# Side-chain replacements in a nanobody against an eL8/eL30-family protein

The starting design was a 125-residue nanobody modelled against a helix and neighboring strand of a ribosomal protein eL8/eL30/eS12/Gadd45 domain-containing protein from Eubacteriales. All structures and outcomes here come from computational prediction and may differ from real binding.

Target: MDVDRTENKNRVVGLREVLASLKEDKISKIYLAKDSDAAYKERVLTAALEKNVQVEVGGTSAEFAEKCGLAHNRASVVGVLKH

Starting design: QVQLVESGGGVVQPGRSLRLSCAASGSTSNIVKVGWYRQAPGKQRELVASITLVFNYINYADSVKGRFTISRDNSKNTMYLQMNSLKPEDTAVYYCYAWVSSTPGGTLRNLELYWGQGTQVTVSS

Backbone model:
């Protein structure tokens, strides 16, 4: 899973931040944890498809939280920011 | 490389039914989401129904819930839209579409959008 290749300054974490950044056309790619529920995943996929943004589904929310340095938080979605 | 071919459109009276088909060919094993959009003259294209295959999630527009049913026959790579209780407001060109991943299974990379040619549905007395 490639989420750990994204530096902190080049990403946003969590549903709210990812959806907001998608609306502003700031996202180039999305990582989505496979253990999130179907409706959550559908919200992310639908928003990404409307903006023609790639989605990679894999890993777990716990793994995302660990790799993003988010103690005590869950991270089911990560967005890679455009340069 | 996916090609989509719609069929089943036509002219019908209000209250009648039509069944649209969308046959997919090519690299169909990587299809992650399929569905139908429609566009009436002077209006923007709107979602009618979709199946997100990788999540087993079906969605319908509020205007068609209870009247339309989307389904898929995996053995024939064909998607269907059963349209019952048709209304004049359903008059539109109906397009099937597919989002296709470069990677099979649950990993959705390099998603590409493919559209069919459209099929006309006209509901009038």
């Amino acid at each position: 899973m490639d989420v750990d290749r994204t530096e902190n300054k080049n990403r946003v974490v969590g549903l709210r931040e990812v959806l907001a950044s998608l609306k502003e056309d700031k996202i180039s790619k999305i990582y989505l944890a496979k253990d999130s529920d179907a409706a959550y995943k559908e919200r992310v996929l639908t928003a990404a498809l409307e903006k023609n943004v790639q989605v990679e589904v894999g890993g777990t929310s716990a793994e995302f939280a660990e790799k993003c340095g988010l103690a005590h938080n869950r991270a089911s979605v990560v967005g890679v920011l455009k340069h | 490389q996916v090609q989509l071919v719609e069929s089943g459109g036509g002219v019908v009276q209000p209250g009648r039914s039509l069944r649209l088909s969308c046959a997919a060919s090519g690299s169909t094993s990587n299809i992650v989401k399929v569905g139908w959009y429609r566009q009436a003259p002077g209006k923007q294209r709107e979602l009618v129904a979709s199946i997100t295959l990788v999540f087993n999630y079906i969605n319908y527009a509020d205007s068609v819930k209870g009247r339309f049913t989307i389904s898929r026959d995996n053995s024939k790579n064909t998607m269907y839209l059963q349209m019952n209780s048709l209304k004049p407001e359903d008059t539109a060109v109906y397009y099937c579409y597919a989002w296709v991943s470069s990677t099979p299974g649950g990993t959705l990379r390099n998603l590409e959008l493919y559209w069919g040619q459209g099929t006309q549905v006209t509901v009038s007395s």

Numbering is sequential along each chain. The binder's K33 (CDR1) formed a salt bridge with target E42, to which T52 (CDR2) hydrogen-bonded. Also in CDR2, F55 lay against target K41, E42, L45 and V57, and Y57 against A38, A39 and E42. In CDR3, W99 and L111 rested on target L49.

Each variant was built on the best design so far, the baseline, and compared with it. Replaced residues are always the binder's, and their contact partners the target's.

Variant 1. R109Q and L111R altered CDR3, where R109 had no stable contact and L111 rested on L49. Predicted binding deteriorated. The variant could not be placed reliably, perhaps because a charged arginine suited the nonpolar L49 poorly.

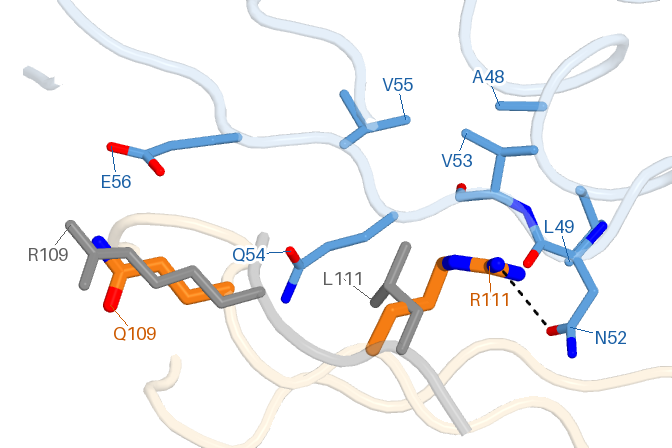
L111R and R109Q near target L49, N52 and Q54, with old side chains gray, new ones orange and target residues blue. The close-ups each come from a single predicted structure, whose polar contacts are dashed; the text counts only contacts that most of the models share.

Variant 2. T107V and L111F replaced a threonine that grazed E56 and the leucine on L49. The result was a large predicted gain, and this became the baseline. V107 packed against E56, while F111 covered L49 and N52 and hydrogen-bonded to N52 through its backbone. Binder K33 also gained a hydrogen bond to T46 and contact with L49. The pair seemed to seat CDR3 more snugly.

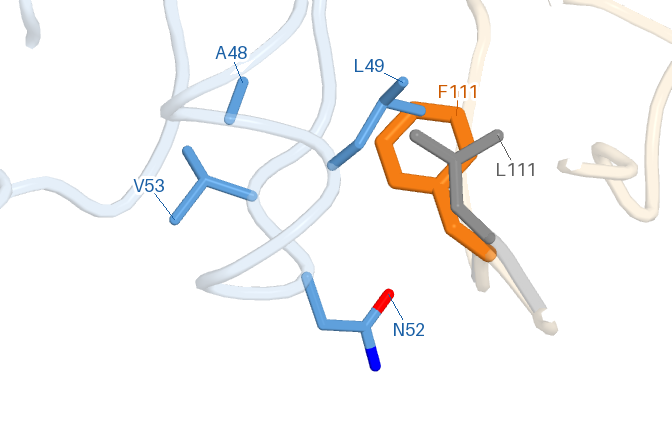
L111F near target L49 and N52, with the old binder laid onto the new pose.

Variant 3. S50D, Y57R and R109G replaced a serine without lasting contact, the tyrosine on A38, A39 and E42, and an arginine now resting on Q54. Together they strongly disfavored predicted binding. No dependable pose emerged, though losing the ring over the two alanines was one plausible cause.

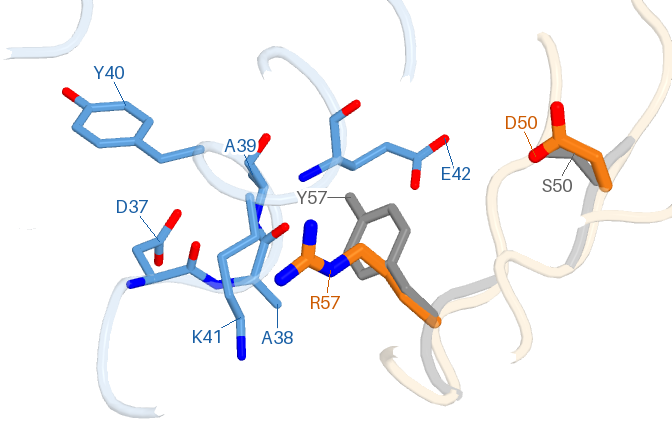
Y57R and S50D near target A38, A39 and E42, with the variant laid onto the earlier pose.

Variant 4. V54N and L108D replaced a valine that brushed L45 and a leucine whose backbone hydrogen-bonded to that of V55. This variant was predicted to be a much weaker binder. Its placement was uncertain, possibly because both polar side chains were costly to bury near nonpolar target residues.

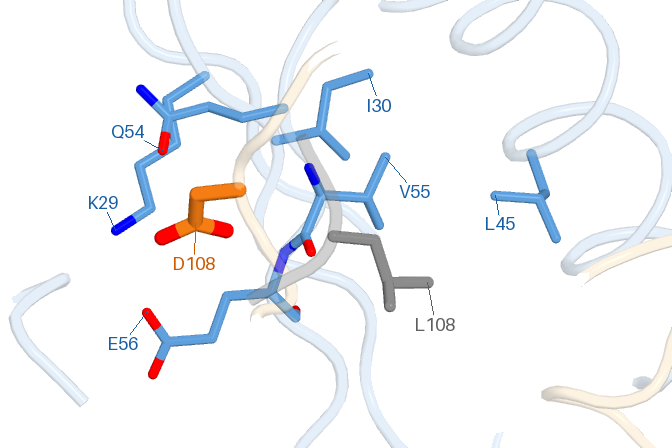
L108D near target L45 and V55, with the variant laid onto the earlier pose.

Variant 5. G106Y, L108W and F111Y altered CDR3, where G106 and L108 paired with the backbones of V57 and V55, and F111 covered L49 and N52. Modelled binding deteriorated. Yet the backbone bonds survived, Y106 touched V57, W108 touched L45, V55 and V57, and Y111 added packing and a hydrogen bond with V53. These contacts did not explain the loss.

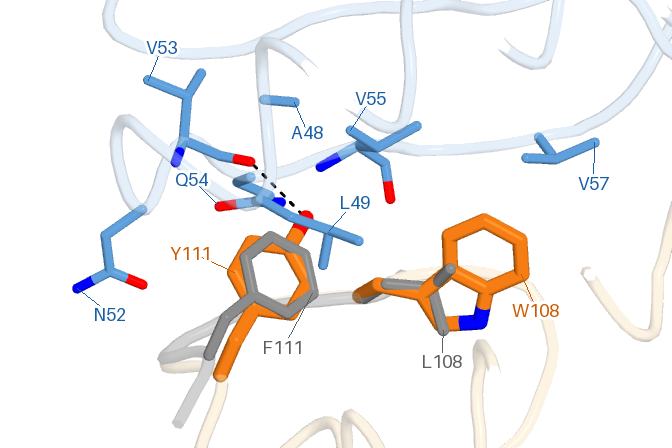
F111Y and L108W near target L49, V53, V55 and V57.

Variant 6. G106P, V107I and R109S changed the residues meeting V57, E56 and Q54, respectively. The predicted result was parity, so the baseline stayed. P106 kept the backbone bond, I107 touched both Q54 and E56, and S109 still met Q54. The strand contacts apparently tolerated this combination.

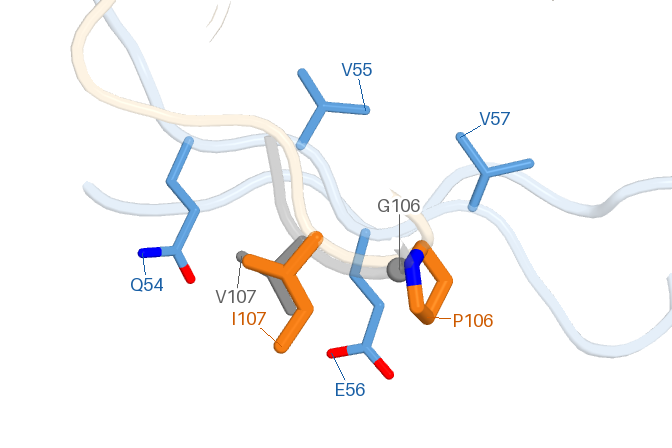
V107I and G106P beside target Q54, E56 and V57.

Variant 7. F111D alone removed the ring lying on L49 and N52. It strongly disfavored computed binding. No convincing pose remained, probably because a short, charged aspartate could not cover the leucine.

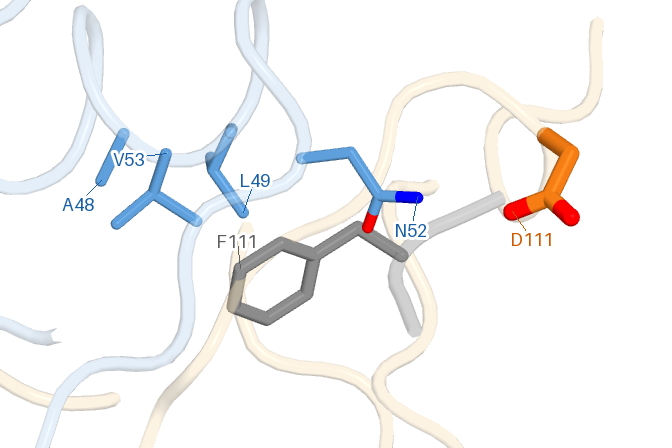
F111D near target L49 and N52, with the variant laid onto the earlier pose.

Variant 8. W99K and N110K replaced the tryptophan on L49 and an asparagine that skimmed N52. The variant was expected to bind far more weakly. It lacked a reliable pose, and exchanging a broad ring for a charge beside L49 may have contributed.

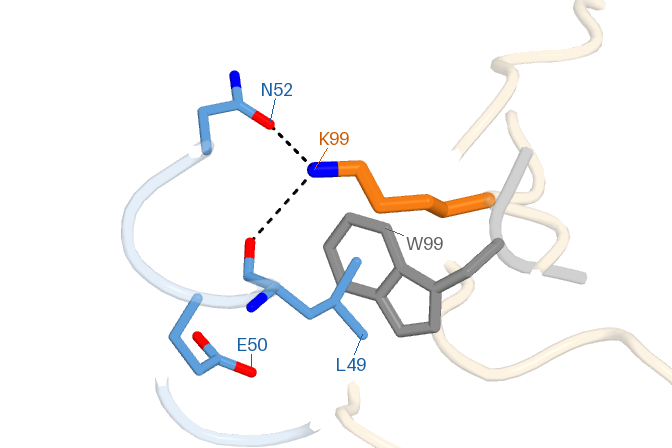
W99K near target L49, E50 and N52.

Variant 9. T52V, Y57F and L108F replaced the threonine bonded to E42, the tyrosine on A38, A39 and E42, and the leucine paired with V55. Predicted binding deteriorated sharply. F57 kept its partners and F108 added V57, but V52 merely pressed against E42. Binder K33 lost its salt bridge and F55 its contact with V57. Although binder N59 gained a hydrogen bond to E42, the glutamate was probably less well satisfied.

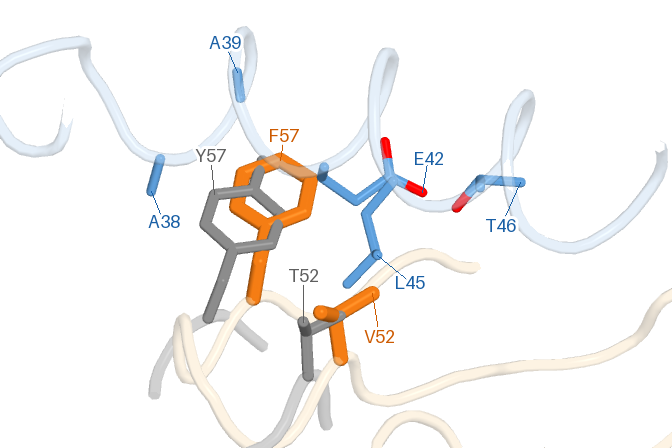
Y57F and T52V near target A38, A39 and E42.

Variant 10. F55E, V107T and N110Q replaced the ring now lying on L32, K41, L45 and V57, the valine on E56 and the asparagine near N52. The result was a large predicted loss. The pose was unresolved, plausibly because glutamate put a charge into a mostly nonpolar patch.

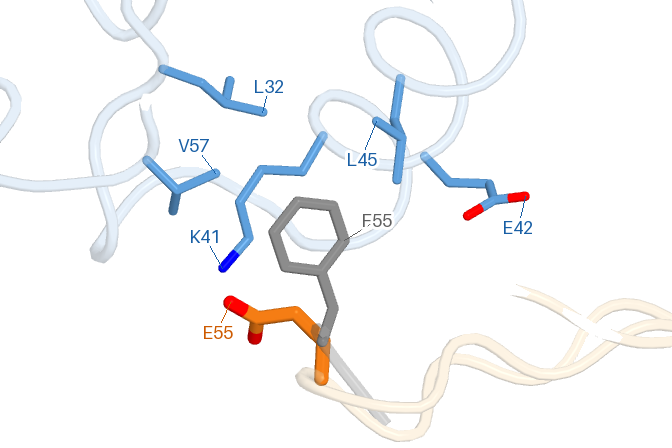
F55E near target L32, L45 and V57, with the variant laid onto the earlier pose.

Variant 11. K33A alone removed the lysine that engaged E42, T46 and L49. This strongly disfavored modelled binding. Alanine made no lasting contact, and binder T52 also lost its bond to E42, suggesting that the lysine organized this polar cluster.

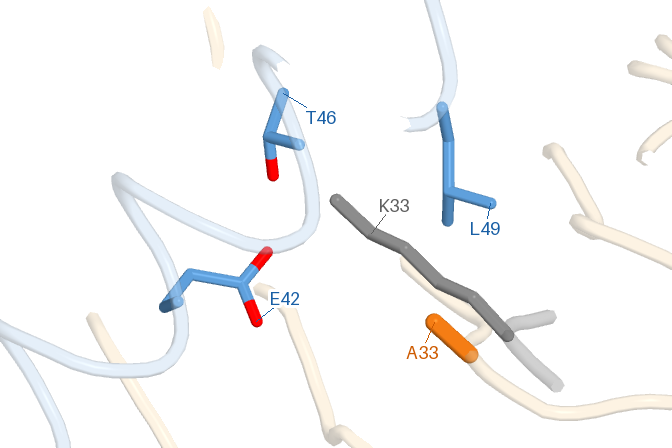
K33A near target E42, T46 and L49.

Variant 12. F55L shrank the side chain on L32, K41, L45 and V57. The variant was predicted to bind about equally well and was not carried forward. L55 touched K41, E42 and L45 but no longer L32 or V57, so nonpolar coverage of the helix apparently sufficed.

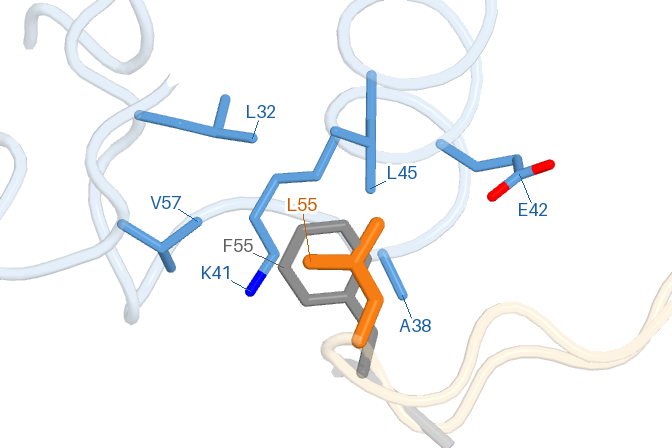
F55L near target L32, K41, E42, L45 and V57.

Variant 13. F111I exchanged the ring on L49 and N52 for a branched aliphatic side chain. Expected binding deteriorated greatly. I111 still touched L49 but lost both the packing and the backbone bond with N52. Hydrophobicity alone seemed insufficient here.

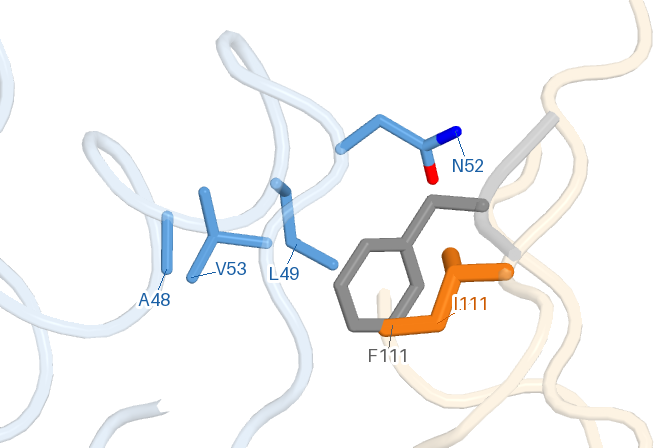
F111I near target L49 and N52.

Variant 14. W99I replaced the other ring on L49. The result was a predicted loss. I99 still reached L49, but binder K33 lost its contacts with T46 and L49, suggesting that tryptophan helped position the lysine.

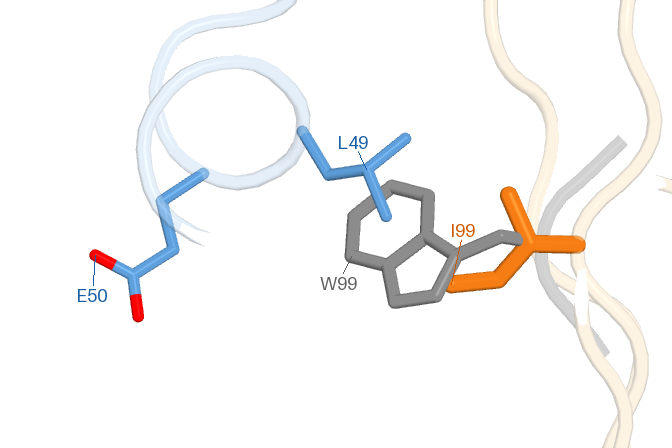
W99I near target L49 and E50.

Variant 15. K33R, V54I and L108Y replaced the lysine on E42, T46 and L49, the valine grazing L45 and the leucine paired with V55. Together they favored predicted binding and became the baseline. R33 kept the lysine's interactions and added packing on T46, I54 settled against L45, and Y108 kept the backbone bond while reaching V57. Fuller packing with the charge preserved may explain the gain, though no single replacement could be credited.

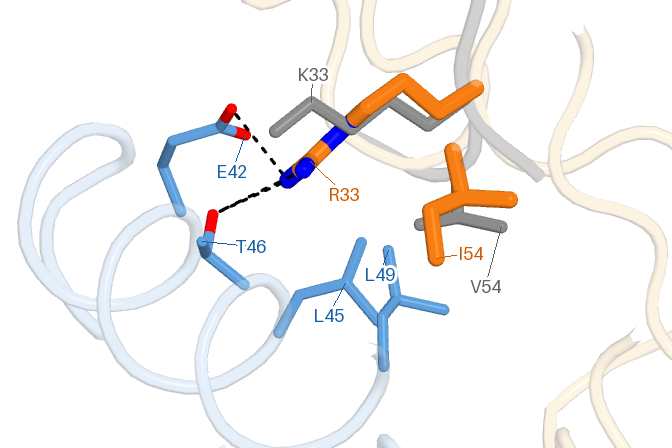
K33R and V54I near target E42, L45, T46 and L49.

Variant 16. F55T replaced the ring on L32, K41, L45 and V57. This variant was computed to be a far weaker binder. T55 touched K41 and hydrogen-bonded to E42, against which binder T52 now packed, but it left L32, L45 and V57. Since leucine had kept L45 and been tolerated, uncovering L45 probably mattered.

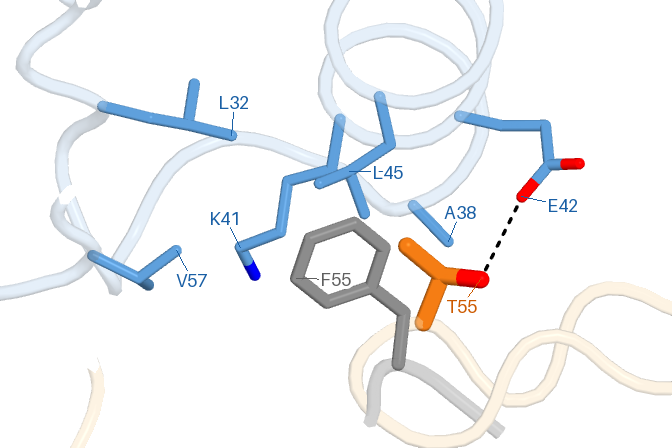
F55T near target K41, E42, L45 and V57.

Variant 17. G106P alone replaced the glycine paired with the backbone of V57. Predicted binding improved, and the replacement was kept. The contact was unchanged, so proline may have helped by stiffening the loop. Its neutral showing in variant 6 came with other replacements and an earlier baseline.

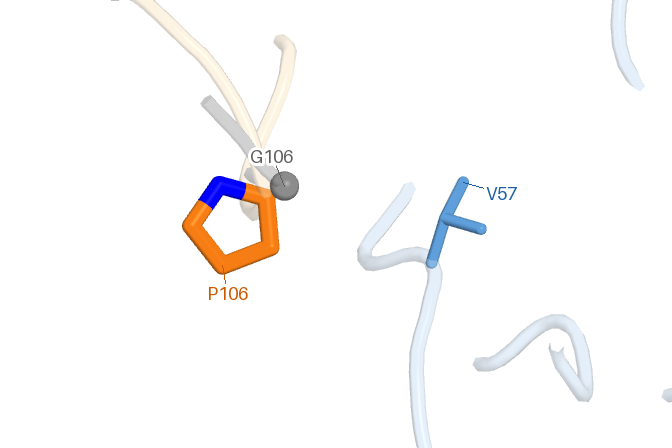
G106P beside target V57.

The best design overall was variant 17, carrying K33R, V54I, G106P, T107V, L108Y and L111F. It had a confidently modelled interface and was predicted to bind far better than the start.

Final design: QVQLVESGGGVVQPGRSLRLSCAASGSTSNIVRVGWYRQAPGKQRELVASITLIFNYINYADSVKGRFTISRDNSKNTMYLQMNSLKPEDTAVYYCYAWVSSTPGPVYRNFELYWGQGTQVTVSS

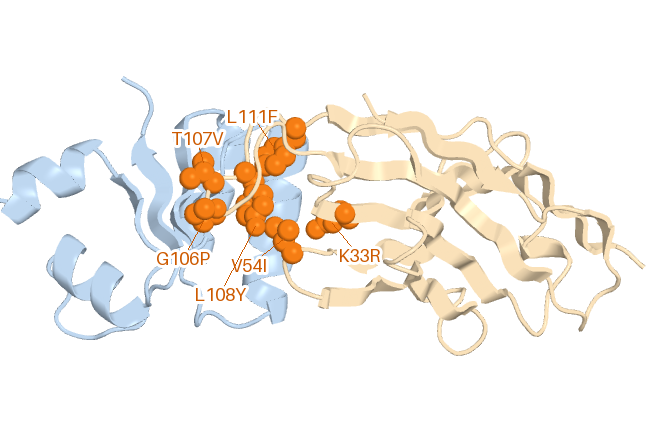
The final complex, with the target pale blue, the binder pale orange and side chains differing from the start as orange spheres.

Against this target, the predictions favored a long, positive side chain at binder position 33, with T52 sharing its partner E42. They favored phenylalanine or leucine at binder position 55 to cover target L45, and aromatic W99 and F111 on target L49, with F111 also reaching N52. Along the target's strand, they favored backbone pairing from binder positions 106 and 108, with proline at 106. Binder I54, V107 and Y108 belonged to improved combinations and Y57 was retained, but none was tested alone.

The predictions disfavored removing the charge at 33, putting charged or small polar residues on the nonpolar patches, and trading the rings at 99 or 111 for isoleucine. Added bulk and extra contacts did not by themselves guarantee better predicted binding.